# Changing a nanobody against YabP

The target is the sporulation protein YabP from Lachnospiraceae.

Target sequence: MAEDFKKRGISHNISIENRNKIMITGVTDVLSFDEEGVIANTEMGILIIKGSDMHVGKLNVDDGSLSIEGEVFSLEYTDSDSSQRSRNSFLGRIFR

Starting nanobody, numbered sequentially: DVQLVESGGGLVQPGGSLRLSCAASGRTSSIGLTGWFRQAPGKAREFVVAINRSGSTLDAVSLEGRFTISRDNAKNTVYLQINSLRPEDTAVYYCASAPPGRLIAISDSDDWDYWGQGTLVTVSS

The two are predicted to dock like this:
Amino acid sequence: MAEDFKKRGISHNISIENRNKIMITGVTDVLSFDEEGVIANTEMGILIIKGSDMHVGKLNVDDGSLSIEGEVFSLEYTDSDSSQRSRNSFLGRIFR
Amino acid sequence: DVQLVESGGGLVQPGGSLRLSCAASGRTSSIGLTGWFRQAPGKAREFVVAINRSGSTLDAVSLEGRFTISRDNAKNTVYLQINSLRPEDTAVYYCASAPPGRLIAISDSDDWDYWGQGTLVTVSS
């Protein structure tokens, strides 16, 4: 009854400790990772994390958790409806 | 025009170790991401680990750190070291690659561009 009105996905949370350790829930997959950043699919949209010395620890696809270590500069979400063109601009910069 | 060939599979006892190899040939400059998947009998193909061009890695947490990916650039070969083998690690192990600069759903086997033939690892119970 009520559970169908509240689609039960994994709750999306971000915990940042000392700007160098990030624990994320509600992650459905990782799209890109390197020492300068991580791009993750989440229940709430595409999350872009920029930083330095970034190391992705582990992805748990069963519970949707992701751990990252590294100096964190910024976190940004991309709206799925307008994000296709924004992602294409961002991807164009990366793909070039 | 990228070819991937796995080797190193075989029959091992529980607690043993194996090193799998994934040798790449052809247009190897088109490899940006290399990963390992495995498929146990009757199960879906499952993400294991990936390594990017800079040597950064992404591990599936379910493997409890027993799987280590590495790369030898001089040989265009990626390795998967599997330690403390268990009967549930029995599977065909596949090497896969995707070109640089592509965003893919890394745990989704359908998003990877090139695949090897697979190498069978059997862990006796």

All structures and binding outcomes here are computed, and none has been tested experimentally.

## A50->M

The binder's A50, in CDR2, only grazes target F33. Judged against the baseline, A50->M confers greatly diminished predicted binding. Methionine reaches F33, but binder L33 loses its contact with that ring, suggesting crowding.

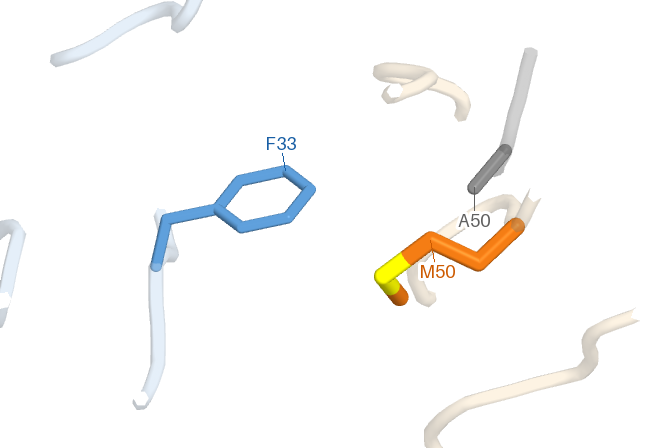
A50->M beside target F33, with the old side chain gray, the new one orange and the target blue. The close-ups each come from a single predicted structure, whose polar contacts are dashed; the discussion ignores those that don't recur across predictions.

## L58->F

CDR2's L58 nestles among target V30, F33, V56 and L59. As a result of L58->F, predicted affinity falls sharply. Phenylalanine touches the same residues, so the contacts leave this unexplained, though a rigid ring may fit poorly.

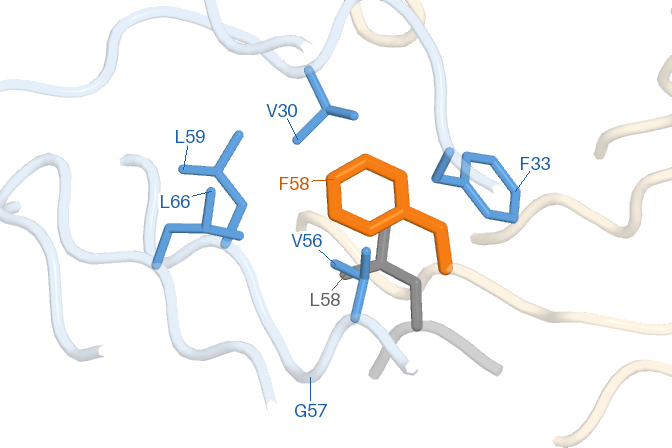
L58->F among target V30, F33, V56 and L59.

## N52->L

N52, in CDR2, rests against target F33 and hydrogen-bonds to its backbone. Versus the baseline, N52->L is predicted to be the weaker binder. Leucine touches target F33 and D34 but cannot make that bond, a likely cost.

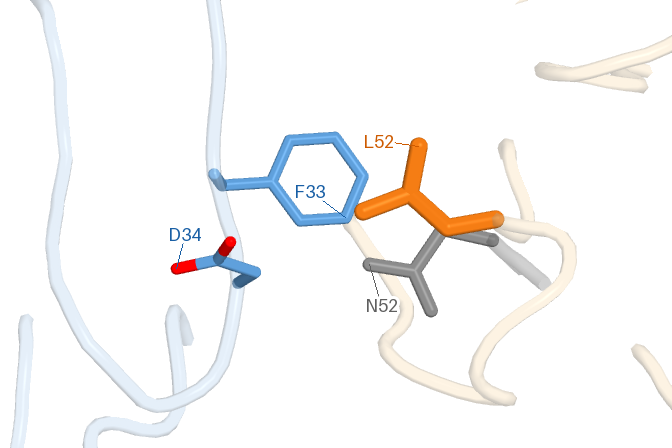
N52->L beside target F33 and D34.

## R102->K

CDR3's R102 brushes target L31. In the prediction, R102->K leaves the binder holding on about as tightly. Lysine keeps both the charge and the marginal contact, and the baseline stays unchanged.

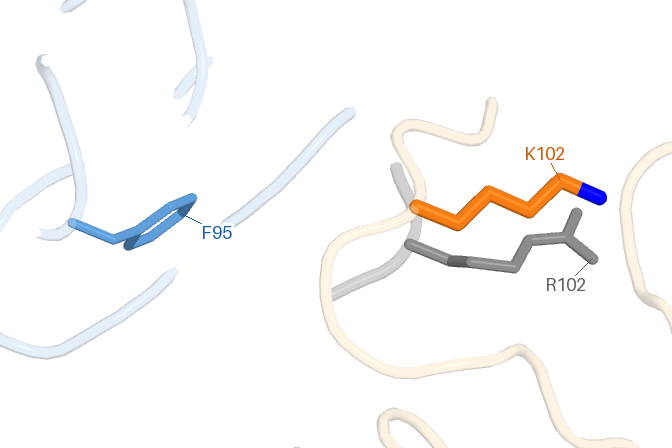
R102->K with target F95.

## A50->T, R102->S, L103->V and I104->T

Binder L103 lies against target L31, S32, I39 and L91, while the other three residues make only glancing contacts. Together, these changes destabilize the modelled complex. T104 makes a backbone hydrogen bond with target L31, but the shorter V103 no longer reaches S32 or I39. That lost packing may matter, though no change is isolated.

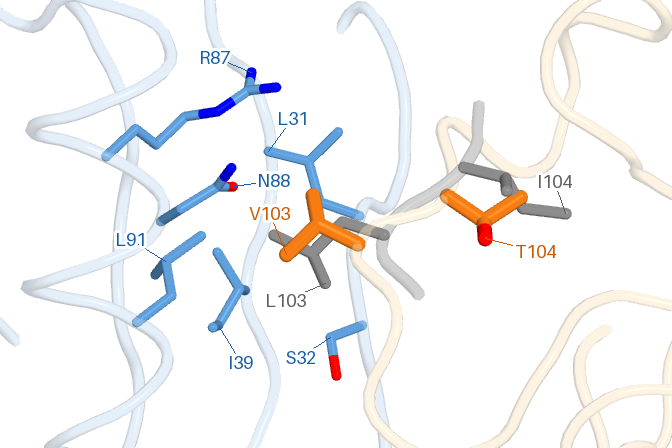
L103->V and I104->T near target L31, S32, I39 and L91.

## I106->L

CDR3's I106 hydrogen-bonds through its backbone to target D29 and V30, and its side chain meets V30 and F33. The predicted consequence of I106->L is weakened binding. All those contacts survive, so any explanation is tentative: isoleucine's branching may suit this strand-like pairing better.

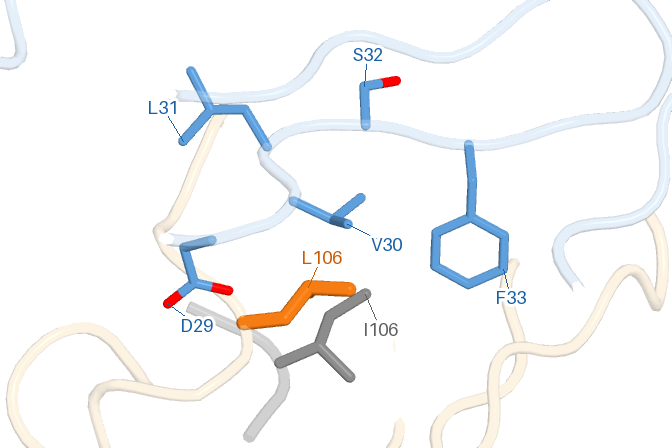
I106->L beside target D29, V30 and F33.

## N52->F, A105->S, S107->R and S109->T

Binder N52 bonds to target F33, A105 touches target D29, S107 hydrogen-bonds to D29, and S109 has no steady partner. Against the baseline, this set confers much poorer predicted binding. No reliable pose emerges. Bulky residues replace two small hydrogen-bonding ones, and either could be responsible.

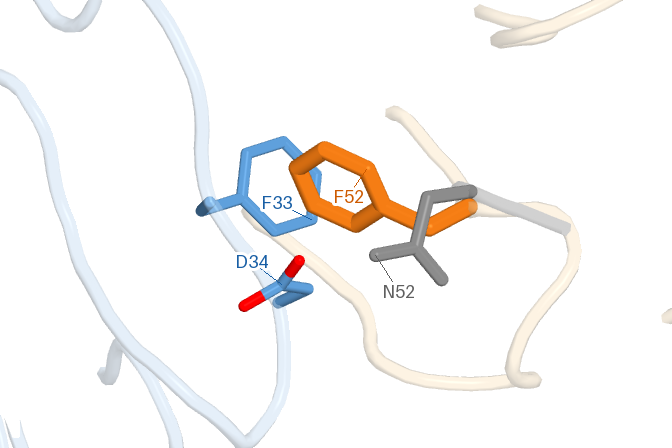
N52->F laid onto the baseline pose, near target F33 and D34.

## L58->Y

Binder L58 occupies the hydrophobic patch around target V30 and F33. With L58->Y, predicted affinity drops steeply. The model finds no convincing placement for the nanobody. As with phenylalanine, an aromatic ring seems ill-suited here.

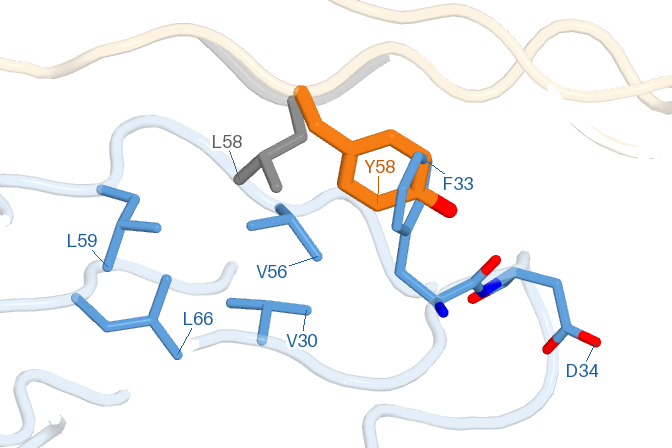
L58->Y laid onto the baseline pose, among target V30, F33, V56 and L59.

## L33->I, P100->S, A105->S and I106->T

CDR1's L33 and CDR3's I106 both touch target F33, A105 meets target D29, and P100 has no lasting contact. This variant is expected to bind more weakly than the baseline. S105 and T106 hydrogen-bond to D29, but T106 gives up packing against target V30 and F33. The new polar contacts may not repay that loss.

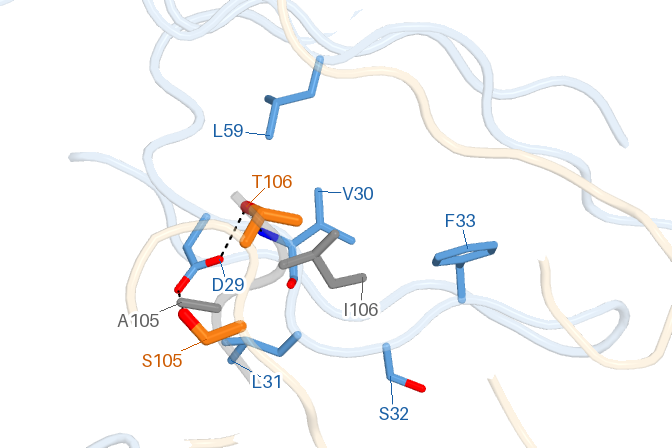
I106->T and A105->S near target D29, V30 and F33.

## I106->F

Binder I106 sits against target V30 and F33. I106->F is predicted to leave the binder gripping far less tightly. The ring adds contact with target L31, but the salt bridge from binder D59 to target K58 disappears. Extra bulk may shift the fit.

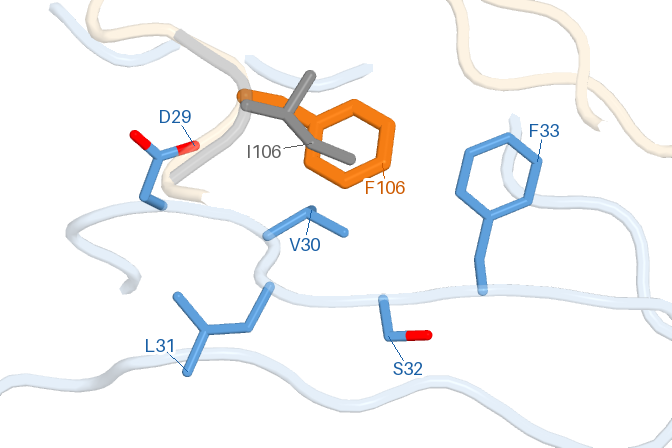
I106->F beside target V30, L31 and F33.

## N52->Y

Binder N52 offers its amide to the backbone of target F33. N52->Y severely destabilizes the modelled complex. No dependable pose is found, which suggests too little room for a ring here.

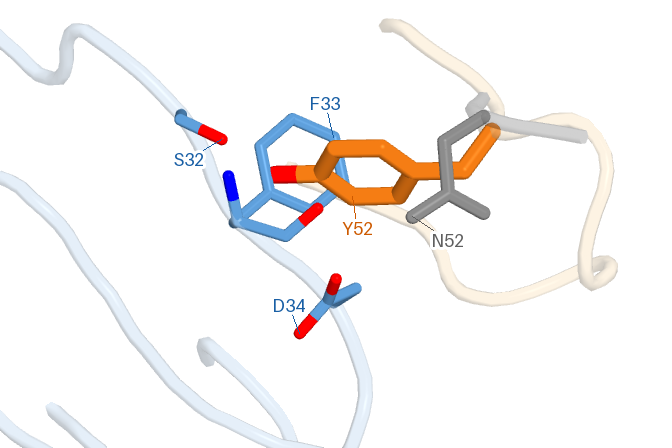
N52->Y laid onto the baseline pose, near target S32, F33 and D34.

## A105->G

The binder's A105 leans on target D29. The predicted consequence of A105->G is strengthened binding, and this variant becomes the baseline. Glycine only skims target D29, V30 and L31. Binder S56 gains contacts with target D34, M54 and H55, although the D59 salt bridge and some packing are lost. Removing the methyl group may let the loops settle differently.

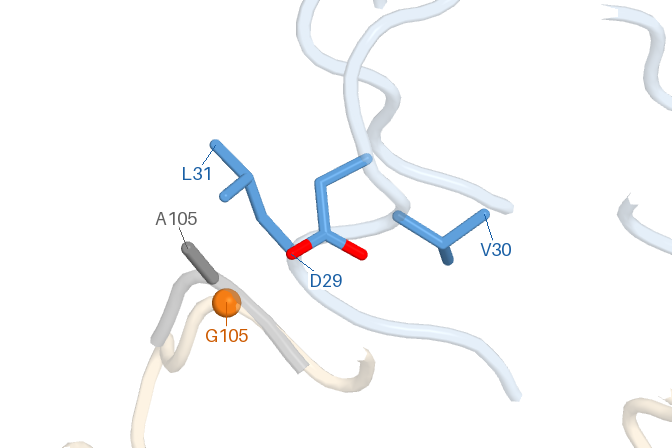
A105->G beside target D29, V30 and L31.

## D59->N, R102->T, I104->P and S107->G

In this baseline, binder D59 pairs backbone to backbone with target G57 and L59, and I104 does so with target L31. R102 skims L31, and S107 bonds to target D29. Judged against the baseline, these changes greatly diminish predicted binding. Despite new bonds to target R87, those to G57 and L31 vanish, as does the side-chain bond to D29. Proline lacks a backbone NH, making it one plausible culprit.

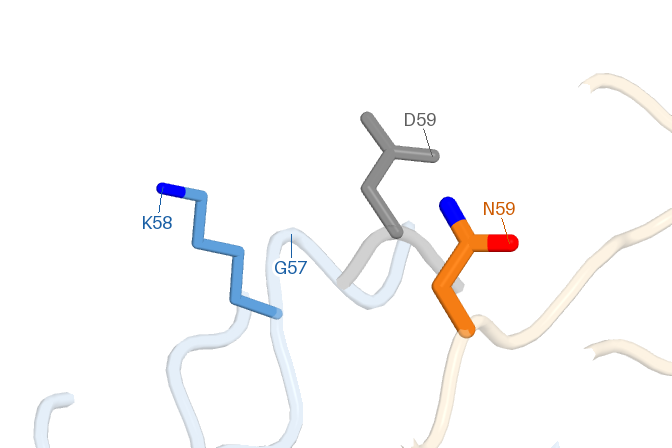
D59->N near target G57 and K58.

## S56->G, L58->Y, L103->V and G105->N

Binder S56 bonds to target M54's backbone, L58 touches target V30 and F33, L103 meets target L31 and L91, and G105 skims D29. With these changes, predicted affinity plunges. The pose is unresolved, and L58->Y, which had that effect alone, may be enough to explain it.

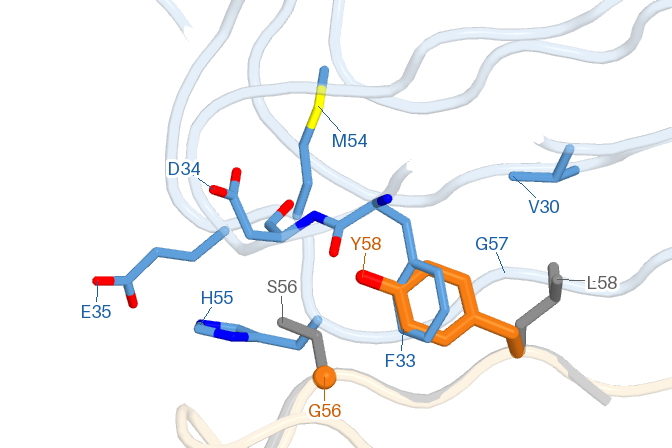
L58->Y and S56->G laid onto the baseline pose, near target V30, F33, D34 and M54.

## L33->I, N52->S, S107->T and D110->G

Binder L33 and N52 contact target F33, S107 bonds to target D29, and D110 has no steady partner. This variant is predicted to be the stronger binder, and all four changes enter the baseline. S52 hydrogen-bonds to target D34, while T107 keeps the D29 bonds and adds packing against target D29 and V61. The salt bridge to target K58 also returns. Compact hydroxyl side chains plausibly suit these acidic partners, but the credit cannot be divided.

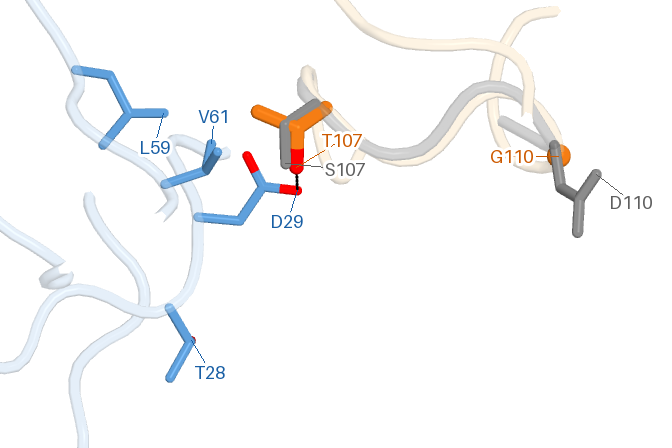
S107->T and D110->G with target T28, D29, L59 and V61.

## A50->Y, D59->Y, G105->Y and I106->T

Binder A50 and I106 touch target F33, D59 forms the salt bridge to target K58, and G105 lies by target D29. These changes are expected to loosen binding greatly. No credible pose remains, perhaps because three tyrosines overfill the interface.

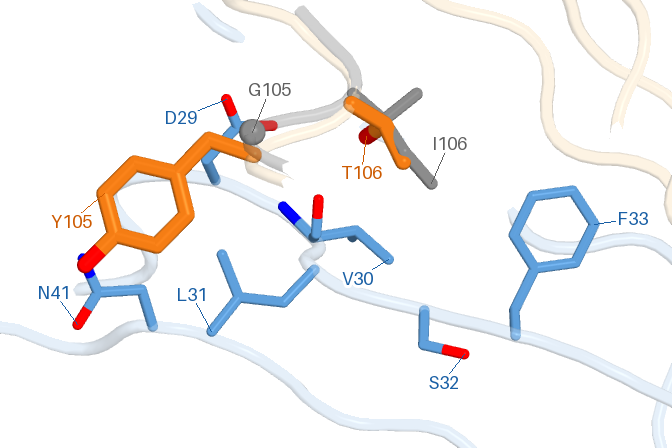
I106->T and G105->Y laid onto the baseline pose, near target D29, V30, L31 and F33.

## G105->S

Binder G105 lightly touches target D29, V30 and L31. G105->S strongly destabilizes the modelled complex. Serine hydrogen-bonds to D29, but binder I106 loses its backbone bond to that residue and T107 its packing there. Even a small side chain seems to disturb the neighbors.

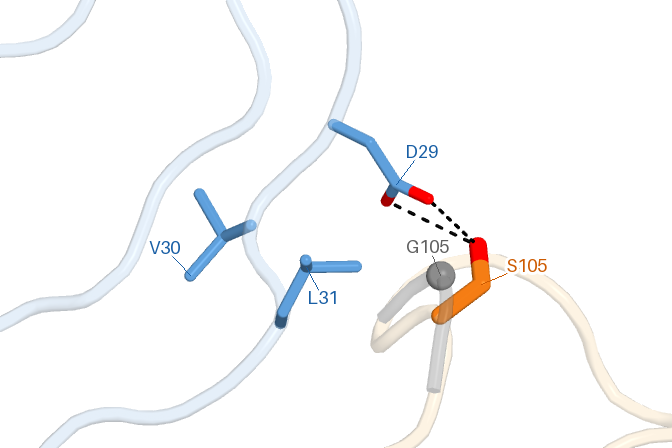
G105->S beside target D29, V30 and L31.

## A50->P, S52->P, T57->I and L58->Q

In CDR2, A50, S52 and L58 all contact target F33, and T57 pairs with the backbone of target G57. The predicted consequence is greatly weakened binding. The model cannot settle on a pose. Two prolines may distort the loop, and glutamine puts a polar group in a hydrophobic patch.

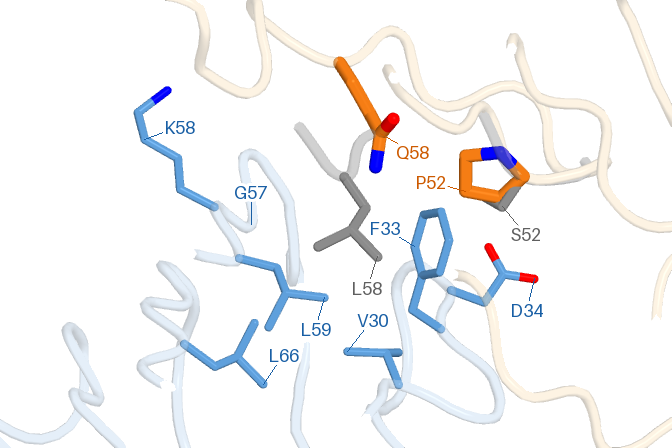
L58->Q and S52->P laid onto the baseline pose, near target V30, F33 and D34.

## What the predictions favor

The best design carries L33->I, N52->S, A105->G, S107->T and D110->G, and is predicted to bind far better than the start.

Final sequence: DVQLVESGGGLVQPGGSLRLSCAASGRTSSIGITGWFRQAPGKAREFVVAISRSGSTLDAVSLEGRFTISRDNAKNTVYLQINSLRPEDTAVYYCASAPPGRLIGITDSGDWDYWGQGTLVTVSS

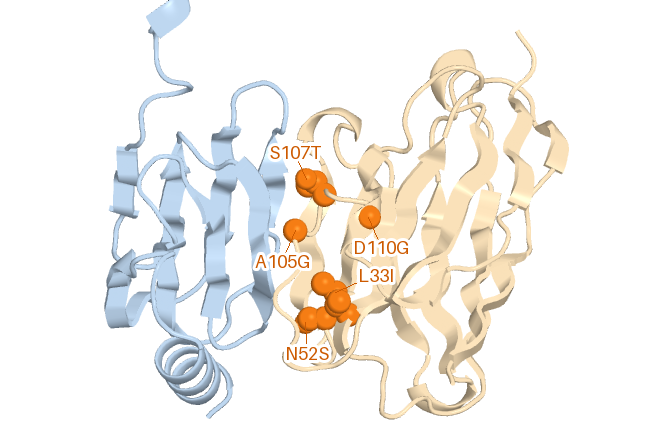
The final complex, with the target pale blue, the binder pale orange and changed side chains as orange spheres.

The modelled interface centers on target F33, surrounded by binder I33, A50, S52, S56, L58 and I106. The predictions favor compact side chains here: alanine at 50, a small polar residue at 52, leucine at 58 and isoleucine at 106. Binder L103 covers another hydrophobic patch, at target L31, I39 and L91.

Backbone pairing holds both sides. Binder T57, D59 and V61 run along target G57 to L59, while I104 and I106 pair with target V30 and L31. Glycine is favored at binder position 105, between those two. Serines at 52 and 54 and threonine at 107 supply hydroxyls for target D34 and D29, and binder D59 complements target K58.

The predictions argue against aromatic rings at binder positions 52, 58 and 106, bulk at 50 and a side chain at 105. They also suggest caution with prolines in the contacting loops, and with gaining a hydrogen bond at the expense of existing packing or backbone bonds.